Side chains at the interface of a nanobody and an ACT domain-containing protein

The surface covered by the binder was a stretch of β-strands with neighboring helices, where aromatic and aliphatic side chains lay among polar and charged ones. It belonged to an ACT domain-containing protein from Sutterellaceae, and the binder was a nanobody (VHH). Nothing was measured: all structures and effects on binding were computed predictions.

Target sequence, possibly one domain of the protein: MENRVVVAVIGLDQPGVVACVSQVFTKLGCNIQEMTQTALQNQFAGIYIVNKPSELSNEALQDELTKATAAKKQLLTIVARDYEQAKAGQGEETEPFVISVYGEDRNDIVGTFARIFGAQNINIDSLRAFALGGNESMQVFEVSIPVSIDTRSLHKVLLERAKSMQLHLTMQHRAIFEAVHRVAIDQ

Starting nanobody: QVQLQESGGGLVQPGGSLRLSCAASGFKLILYPMSWVRQAPGEGREWVSTILNPLGETYYADSVKGRFTIARDNVKNTLYLLMDSLKSDDTAVYYCARHPLFGEERTYWGQGTQVTVSS

Predicted complex (target, then binder):
Amino acid sequence: MENRVVVAVIGLDQPGVVACVSQVFTKLGCNIQEMTQTALQNQFAGIYIVNKPSELSNEALQDELTKATAAKKQLLTIVARDYEQAKAGQGEETEPFVISVYGEDRNDIVGTFARIFGAQNINIDSLRAFALGGNESMQVFEVSIPVSIDTRSLHKVLLERAKSMQLHLTMQHRAIFEAVHRVAIDQ
Amino acid sequence: QVQLQESGGGLVQPGGSLRLSCAASGFKLILYPMSWVRQAPGEGREWVSTILNPLGETYYADSVKGRFTIARDNVKNTLYLLMDSLKSDDTAVYYCARHPLFGEERTYWGQGTQVTVSS
Repeated sequence: MENRVVVAVIGLDQPGVVACVSQVFTKLGCNIQEMTQTALQNQFAGIYIVNKPSELSNEALQDELTKATAAKKQLLTIVARDYEQAKAGQGEETEPFVISVYGEDRNDIVGTFARIFGAQNINIDSLRAFALGGNESMQVFEVSIPVSIDTRSLHKVLLERAKSMQLHLTMQHRAIFEAVHRVAIDQ
Repeated sequence: QVQLQESGGGLVQPGGSLRLSCAASGFKLILYPMSWVRQAPGEGREWVSTILNPLGETYYADSVKGRFTIARDNVKNTLYLLMDSLKSDDTAVYYCARHPLFGEERTYWGQGTQVTVSS
């Protein structure tokens, strides 16, 4: 079993954050397996999957990261936690879909549709929200739908829920570019 | 009622530029995958470019990469094709197309606009 740790870094987006964090990992004999980061309204958020030496505790790793970033006057919060393995047997094949919900802006759109997806064991891989002009907004869910789910029935459930909220919903397979390309050529 | 109306075609010299427009009504452009497709005389239809809903990821045929740009204006509900460095091989009728979503079967086409590249 590898000594894997999940490190979350959040705070003010400033130059040199990744360099500082990465240098600490190297100094402590850690190896970054995967990482991703983003910035929202000047706030940095990064997640690192890291292999650490077995002698290095999560607390010690977190303390060293905190010291190094504080020494560079970076305003960051750092959390290190054990890597939790996914449950065995979670290998059901999925297909990627994009589900868009739009209409008058409301504070319950994301929660309503996320609950439907959660109840069906549908993972939300990405979620974005943006304004459409006027008092309208759009929520875009990129989801992984298990192949065991009847997508026609799911679509109907989603459409009926959106209709009850006076919202409009569209659904499309993520591979639509290939399908669109084939239709245009085969014509 | 879904309608697509192309405009902006015309006669240009090689190396010239044009901007095609496709005014959409009866639906919001941002919700549908939209394409430009062209047809030269005596040939089949050739896919040119696609912009995906709703996030706007764009794709281009190899023959037009670096020269053409697909864009949309969600306020005016209008799709564009910006064509630069035009060549005689670009001579065709250009159509915009609205592709179906899950649970739909129909692609909607405009009437087309002629682009002629000739000296």

Numbering runs sequentially along each chain, without an antibody scheme. Each design was made from the best one so far, called the parent sequence, and compared with it.

Design 1. With glutamine in place of Leu31 in CDR1 and threonine in place of Phe102 in CDR3, predicted binding was severely impaired. Leu31 had rested against target Tyr102 and Thr170. Binder Phe102 had sat among target Phe97, Thr151, Arg152, His155 and Met171, sharing a backbone hydrogen bond with Met171. The variant could not be placed reliably on the target. Lost hydrophobic surface was a plausible cause, though the two changes could not be separated.

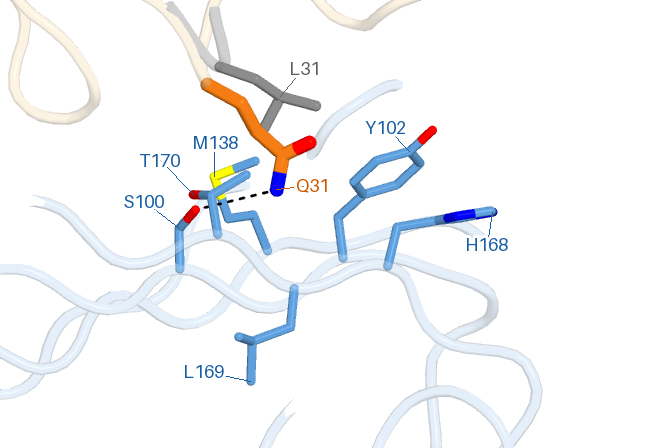
Glutamine (orange) in place of Leu31 (gray), with target residues including Tyr102, Met138 and Thr170 in blue. These views use one predicted model apiece and draw its polar contacts as dashes; only those that persist from model to model count as bonds in the text.

Design 2. With tyrosine in place of Leu55 in CDR2, the modelled complex seemed more tightly bound. Leucine had touched target Arg128 and Phe130. Tyrosine kept both, reached target Val140 and Glu142, and formed a hydrogen bond to the glutamate. Its longer reach and hydroxyl group apparently outweighed losses elsewhere, including the salt bridge from binder Glu57 to target Arg174. This became the parent sequence.

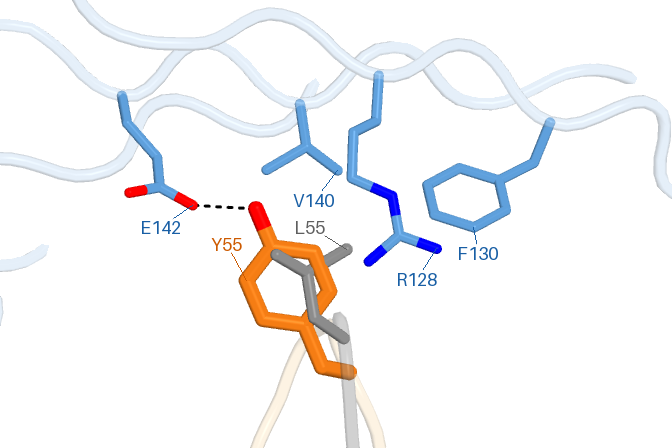
Tyrosine in place of Leu55, with target Arg128, Phe130, Val140 and Glu142.

Design 3. The variant with lysine in place of Arg106 in CDR3 was predicted to bind about as tightly as the parent sequence. Neither side chain held a steady contact with the target, so exchanging one positive residue for another probably disturbed little. The change was not kept.

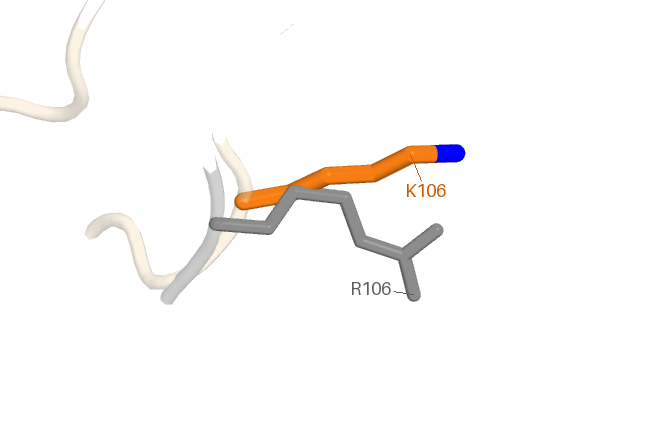
Lysine in place of Arg106, with no target residue near enough to be drawn.

Design 4. For leucine in place of Asn53 in CDR2 and asparagine in place of Gly103 in CDR3, the computed affinity declined. Asn53 had formed a hydrogen bond to target Gln172, whereas leucine only grazed target Gln172 and Phe177. Gly103 had scarcely reached target His155, while asparagine made hydrogen bonds to it and to target Arg152. The nanobody also shifted, and its Tyr32 left target Thr170. The new hydrogen bonds apparently did not repay these losses.

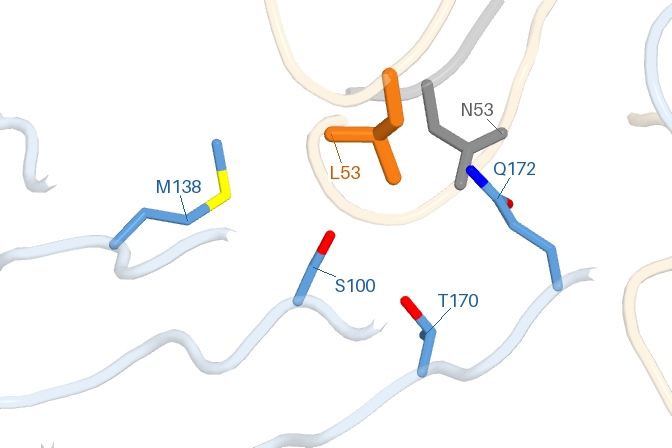
Leucine in place of Asn53, with target Ser100, Met138, Thr170 and Gln172.

Design 5. With threonine in place of Lys28 in CDR1 and valine in place of Pro54 in CDR2, binding was predicted to be greatly impaired. Lys28 had lain against target Tyr102, and Pro54 against target Val98, Met138 and Val140. No dependable arrangement of the complex emerged. Threonine may have been too short, or the loop may have needed proline's rigidity.

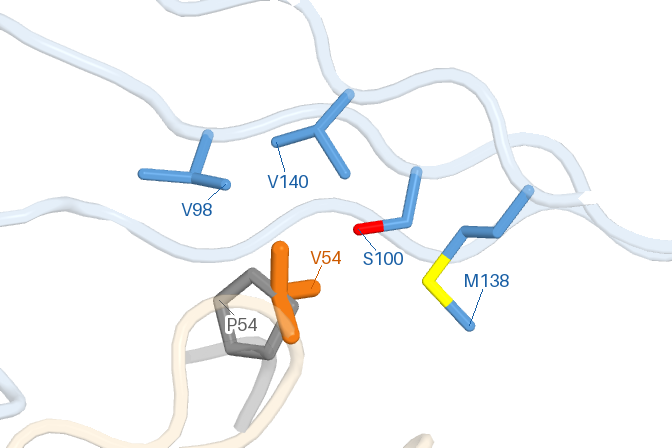
Valine in place of Pro54, with target Val98, Ser100, Met138 and Val140.

Design 6. With glycine in place of Leu52 and leucine in place of Tyr55, both in CDR2, the modelled complex seemed more loosely bound. Leu52 had lacked a steady partner, and glycine merely brushed target Phe177. Leu55 still touched target Arg128, Phe130 and Val140 but lost Glu142 and the hydrogen bond. This agreed with design 2, although a more flexible loop at Gly52 could also have contributed.

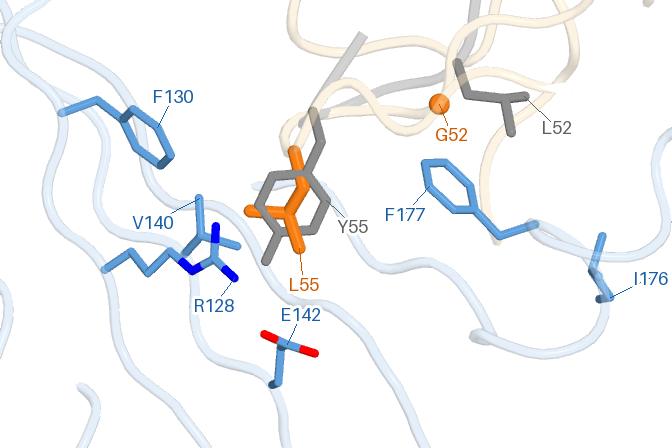
Leucine in place of Tyr55 and glycine in place of Leu52, with target residues including Phe130, Glu142 and Phe177.

Design 7. The variant with leucine in place of Thr50 in CDR2 was expected to bind about as tightly as the parent sequence. Neither residue engaged the target consistently, so the added hydrophobic surface presumably had nothing to cover. Threonine stayed.

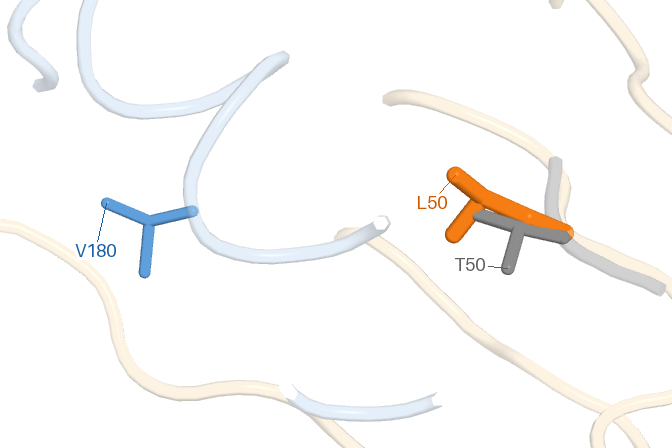
Leucine in place of Thr50, with target Val180.

Design 8. For arginine in place of Ile30 in CDR1, the predicted affinity fell. Isoleucine had touched target Met138. Arginine reached target Phe130 as well, and binder Glu57 regained its salt bridge to target Arg174. However, binder Leu31 and Tyr32 both lost target Thr170. A long, charged side chain may have suited this hydrophobic patch poorly and unsettled its neighbors.

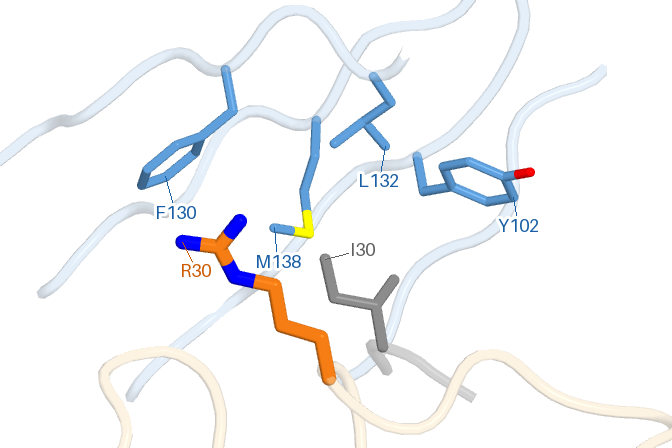
Arginine in place of Ile30, with target Tyr102, Phe130, Leu132 and Met138.

Design 9. With asparagine in place of Tyr59 in CDR2, predicted binding was essentially preserved. Tyr59 had no stable contact in the parent sequence, and asparagine only skimmed target Glu178. Binder Val37 gained contact with target Ile185, and binder His99 with target His181, to no evident benefit. The change was not carried forward.

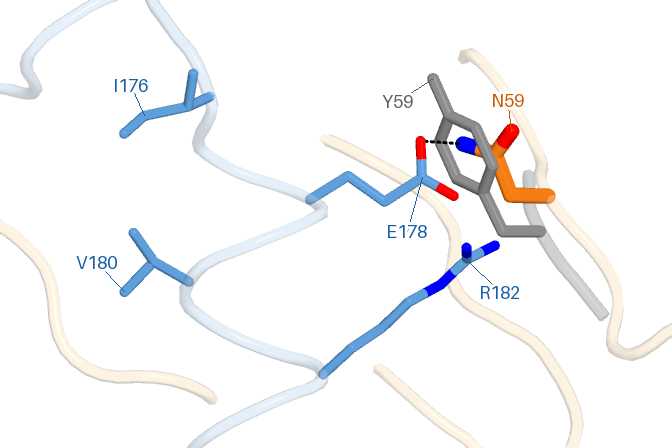
Asparagine in place of Tyr59, with target Ile176, Glu178, Val180 and Arg182.

Design 10. With isoleucine in place of Leu31 in CDR1 and arginine in place of Leu101 in CDR3, the computed complex seemed far more loosely bound. Leu31 had met target Tyr102 and Thr170, and Leu101 target Thr170 and Gln172. The variant's position was too uncertain to assign contacts. Isoleucine branches nearer the backbone and arginine adds length and charge, so either could have spoiled the fit around target Thr170.

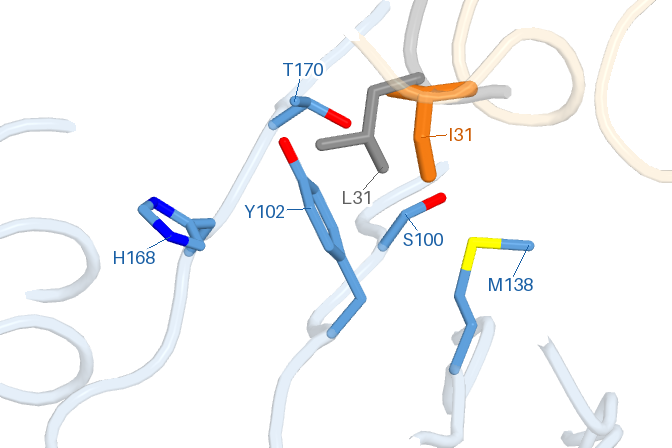
Isoleucine in place of Leu31, with target residues including Tyr102, His168 and Thr170.

Design 11. The variant with phenylalanine in place of Leu101 was predicted to bind far less tightly than the parent sequence. Leucine had fitted against target Thr170 and Gln172, but with phenylalanine no convincing complex was found. Because this change came alone and kept the position hydrophobic, size or shape was the likely problem.

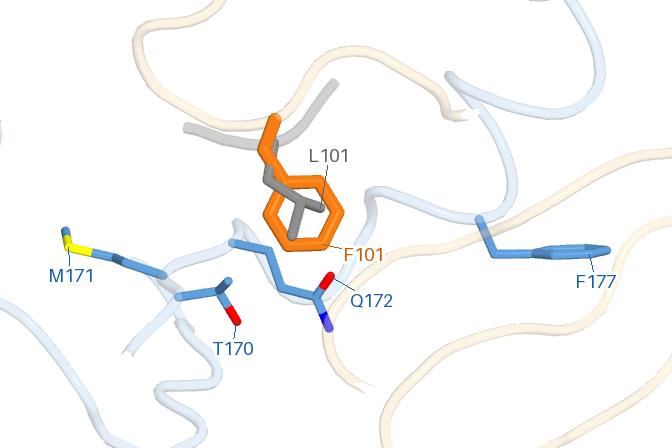
Phenylalanine in place of Leu101, with target Thr170, Met171, Gln172 and Phe177.

Design 12. For methionine in place of Tyr55 and tryptophan in place of Leu101, the computed affinity declined sharply. No trustworthy placement was obtained. Methionine lacked the hydroxyl that had bonded to target Glu142, and tryptophan brought a large ring system to where leucine had met target Thr170 and Gln172. Design 11 suggested that this bulk could have been enough, but the effects were not separated.

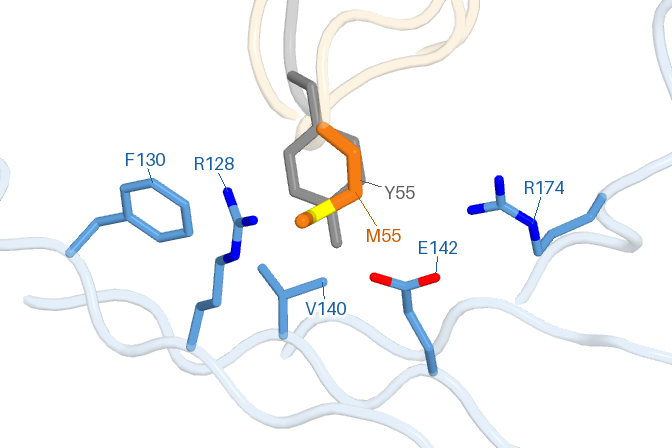
Methionine in place of Tyr55, with target residues including Arg128, Phe130 and Glu142.

Design 13. With phenylalanine in place of Lys28 and tryptophan in place of Tyr59, predicted binding was improved. Phe28 kept lysine's contact with target Tyr102 and added target His168, while binder Leu31 gained target Ser100. Trp59, like the tyrosine before it, had no steady partner. An aromatic ring beside two target rings offered the more visible explanation, but neither change was tried alone. Both entered the parent sequence.

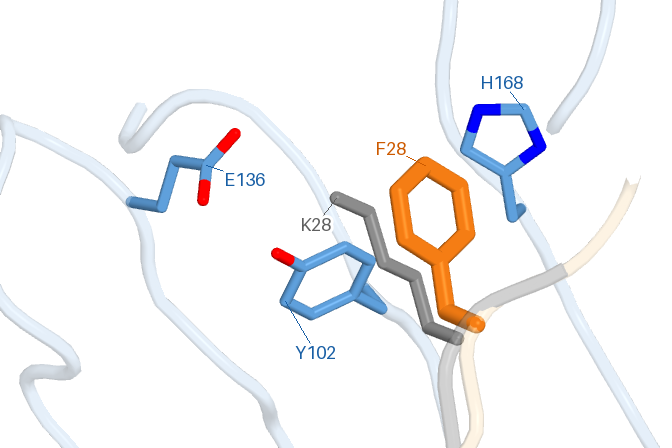
Phenylalanine in place of Lys28, with target Tyr102, Glu136 and His168.

Design 14. With leucine in place of Pro54, the modelled complex seemed much more loosely bound. Proline had nestled against target Val98 and Val140, and the variant found no well-defined position. Since leucine, like the valine of design 5, is hydrophobic, proline's compact ring or its restraint of the backbone was probably what mattered.

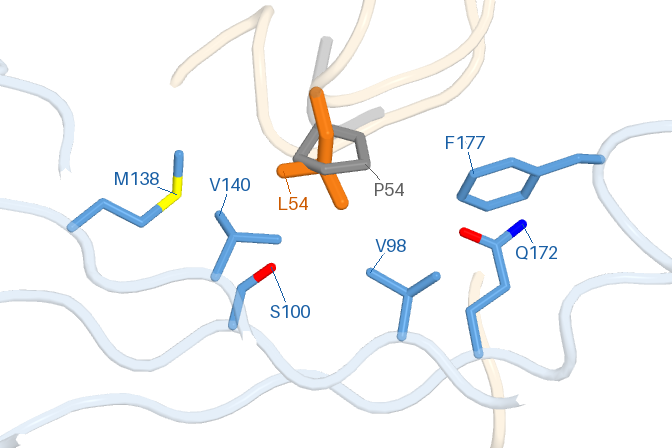
Leucine in place of Pro54, with target residues including Val98, Met138 and Val140.

Design 15. The variant with glutamine in place of Leu52 and tyrosine in place of Phe102 was predicted to bind more tightly than the parent sequence. Gln52 lay against target Phe177, whereas leucine had made no lasting contact. Binder Tyr102 retained phenylalanine's neighbors and its backbone bond to target Met171, and added hydrogen bonds to target Thr151 and the backbone of target Arg152. Its hydroxyl thus appeared to find polar partners without sacrificing the ring's fit. Elsewhere, binder Leu31 and Pro54 gained target Met138 and binder Thr50 gained target His181, while binder Asn53 lost its bond to target Gln172 and Pro54 left target Val98. Neither change could be credited alone, and both were kept.

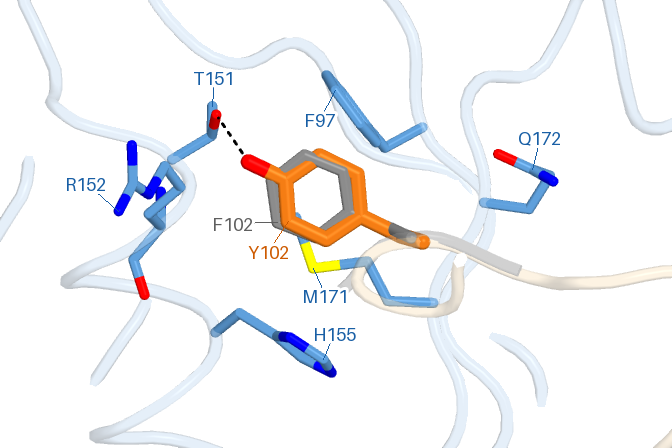
Tyrosine in place of Phe102, with target residues including Phe97, Thr151, Arg152, His155 and Met171.

Design 15 was the best overall, carrying Phe28, Gln52, Tyr55, Trp59 and Tyr102 as its differences from the starting nanobody. Its predicted binding was far better than at the start, though confidence in the modelled interface was only moderate.

Final nanobody: QVQLQESGGGLVQPGGSLRLSCAASGFFLILYPMSWVRQAPGEGREWVSTIQNPYGETWYADSVKGRFTIARDNVKNTLYLLMDSLKSDDTAVYYCARHPLYGEERTYWGQGTQVTVSS

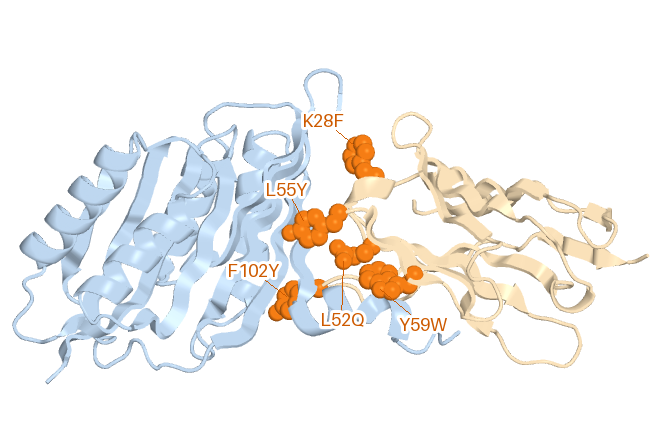
The whole final complex, with the target pale blue, the binder pale orange and the side chains that differ from the start as orange spheres.

The predictions favored aromatic side chains at three binder positions. Tyrosine at 55, the only gain shown by a single change, covered target Arg128, Phe130 and Val140 and bonded to Glu142. Tyrosine at 102 sat among target Phe97, His155 and Met171 and bonded to Thr151 and Arg152, while phenylalanine at 28 met target Tyr102 and His168. These latter two arrived with binder Gln52 and Trp59, which in the final complex lay along the target helix bearing Phe177, Val180 and His181.

Between the rings, the predictions favored keeping smaller hydrophobic binder residues: Pro54 against target Met138 and Val140, Leu101 against target Thr170 and Gln172, and Ile30 against target Met138. Keeping binder Leu31 and Asn53 was supported only by paired changes. The predictions argued against replacing Pro54, enlarging Leu101 or putting arginine at 30, and they offered no reward for contacts gained while the binder lost packing on target Thr170.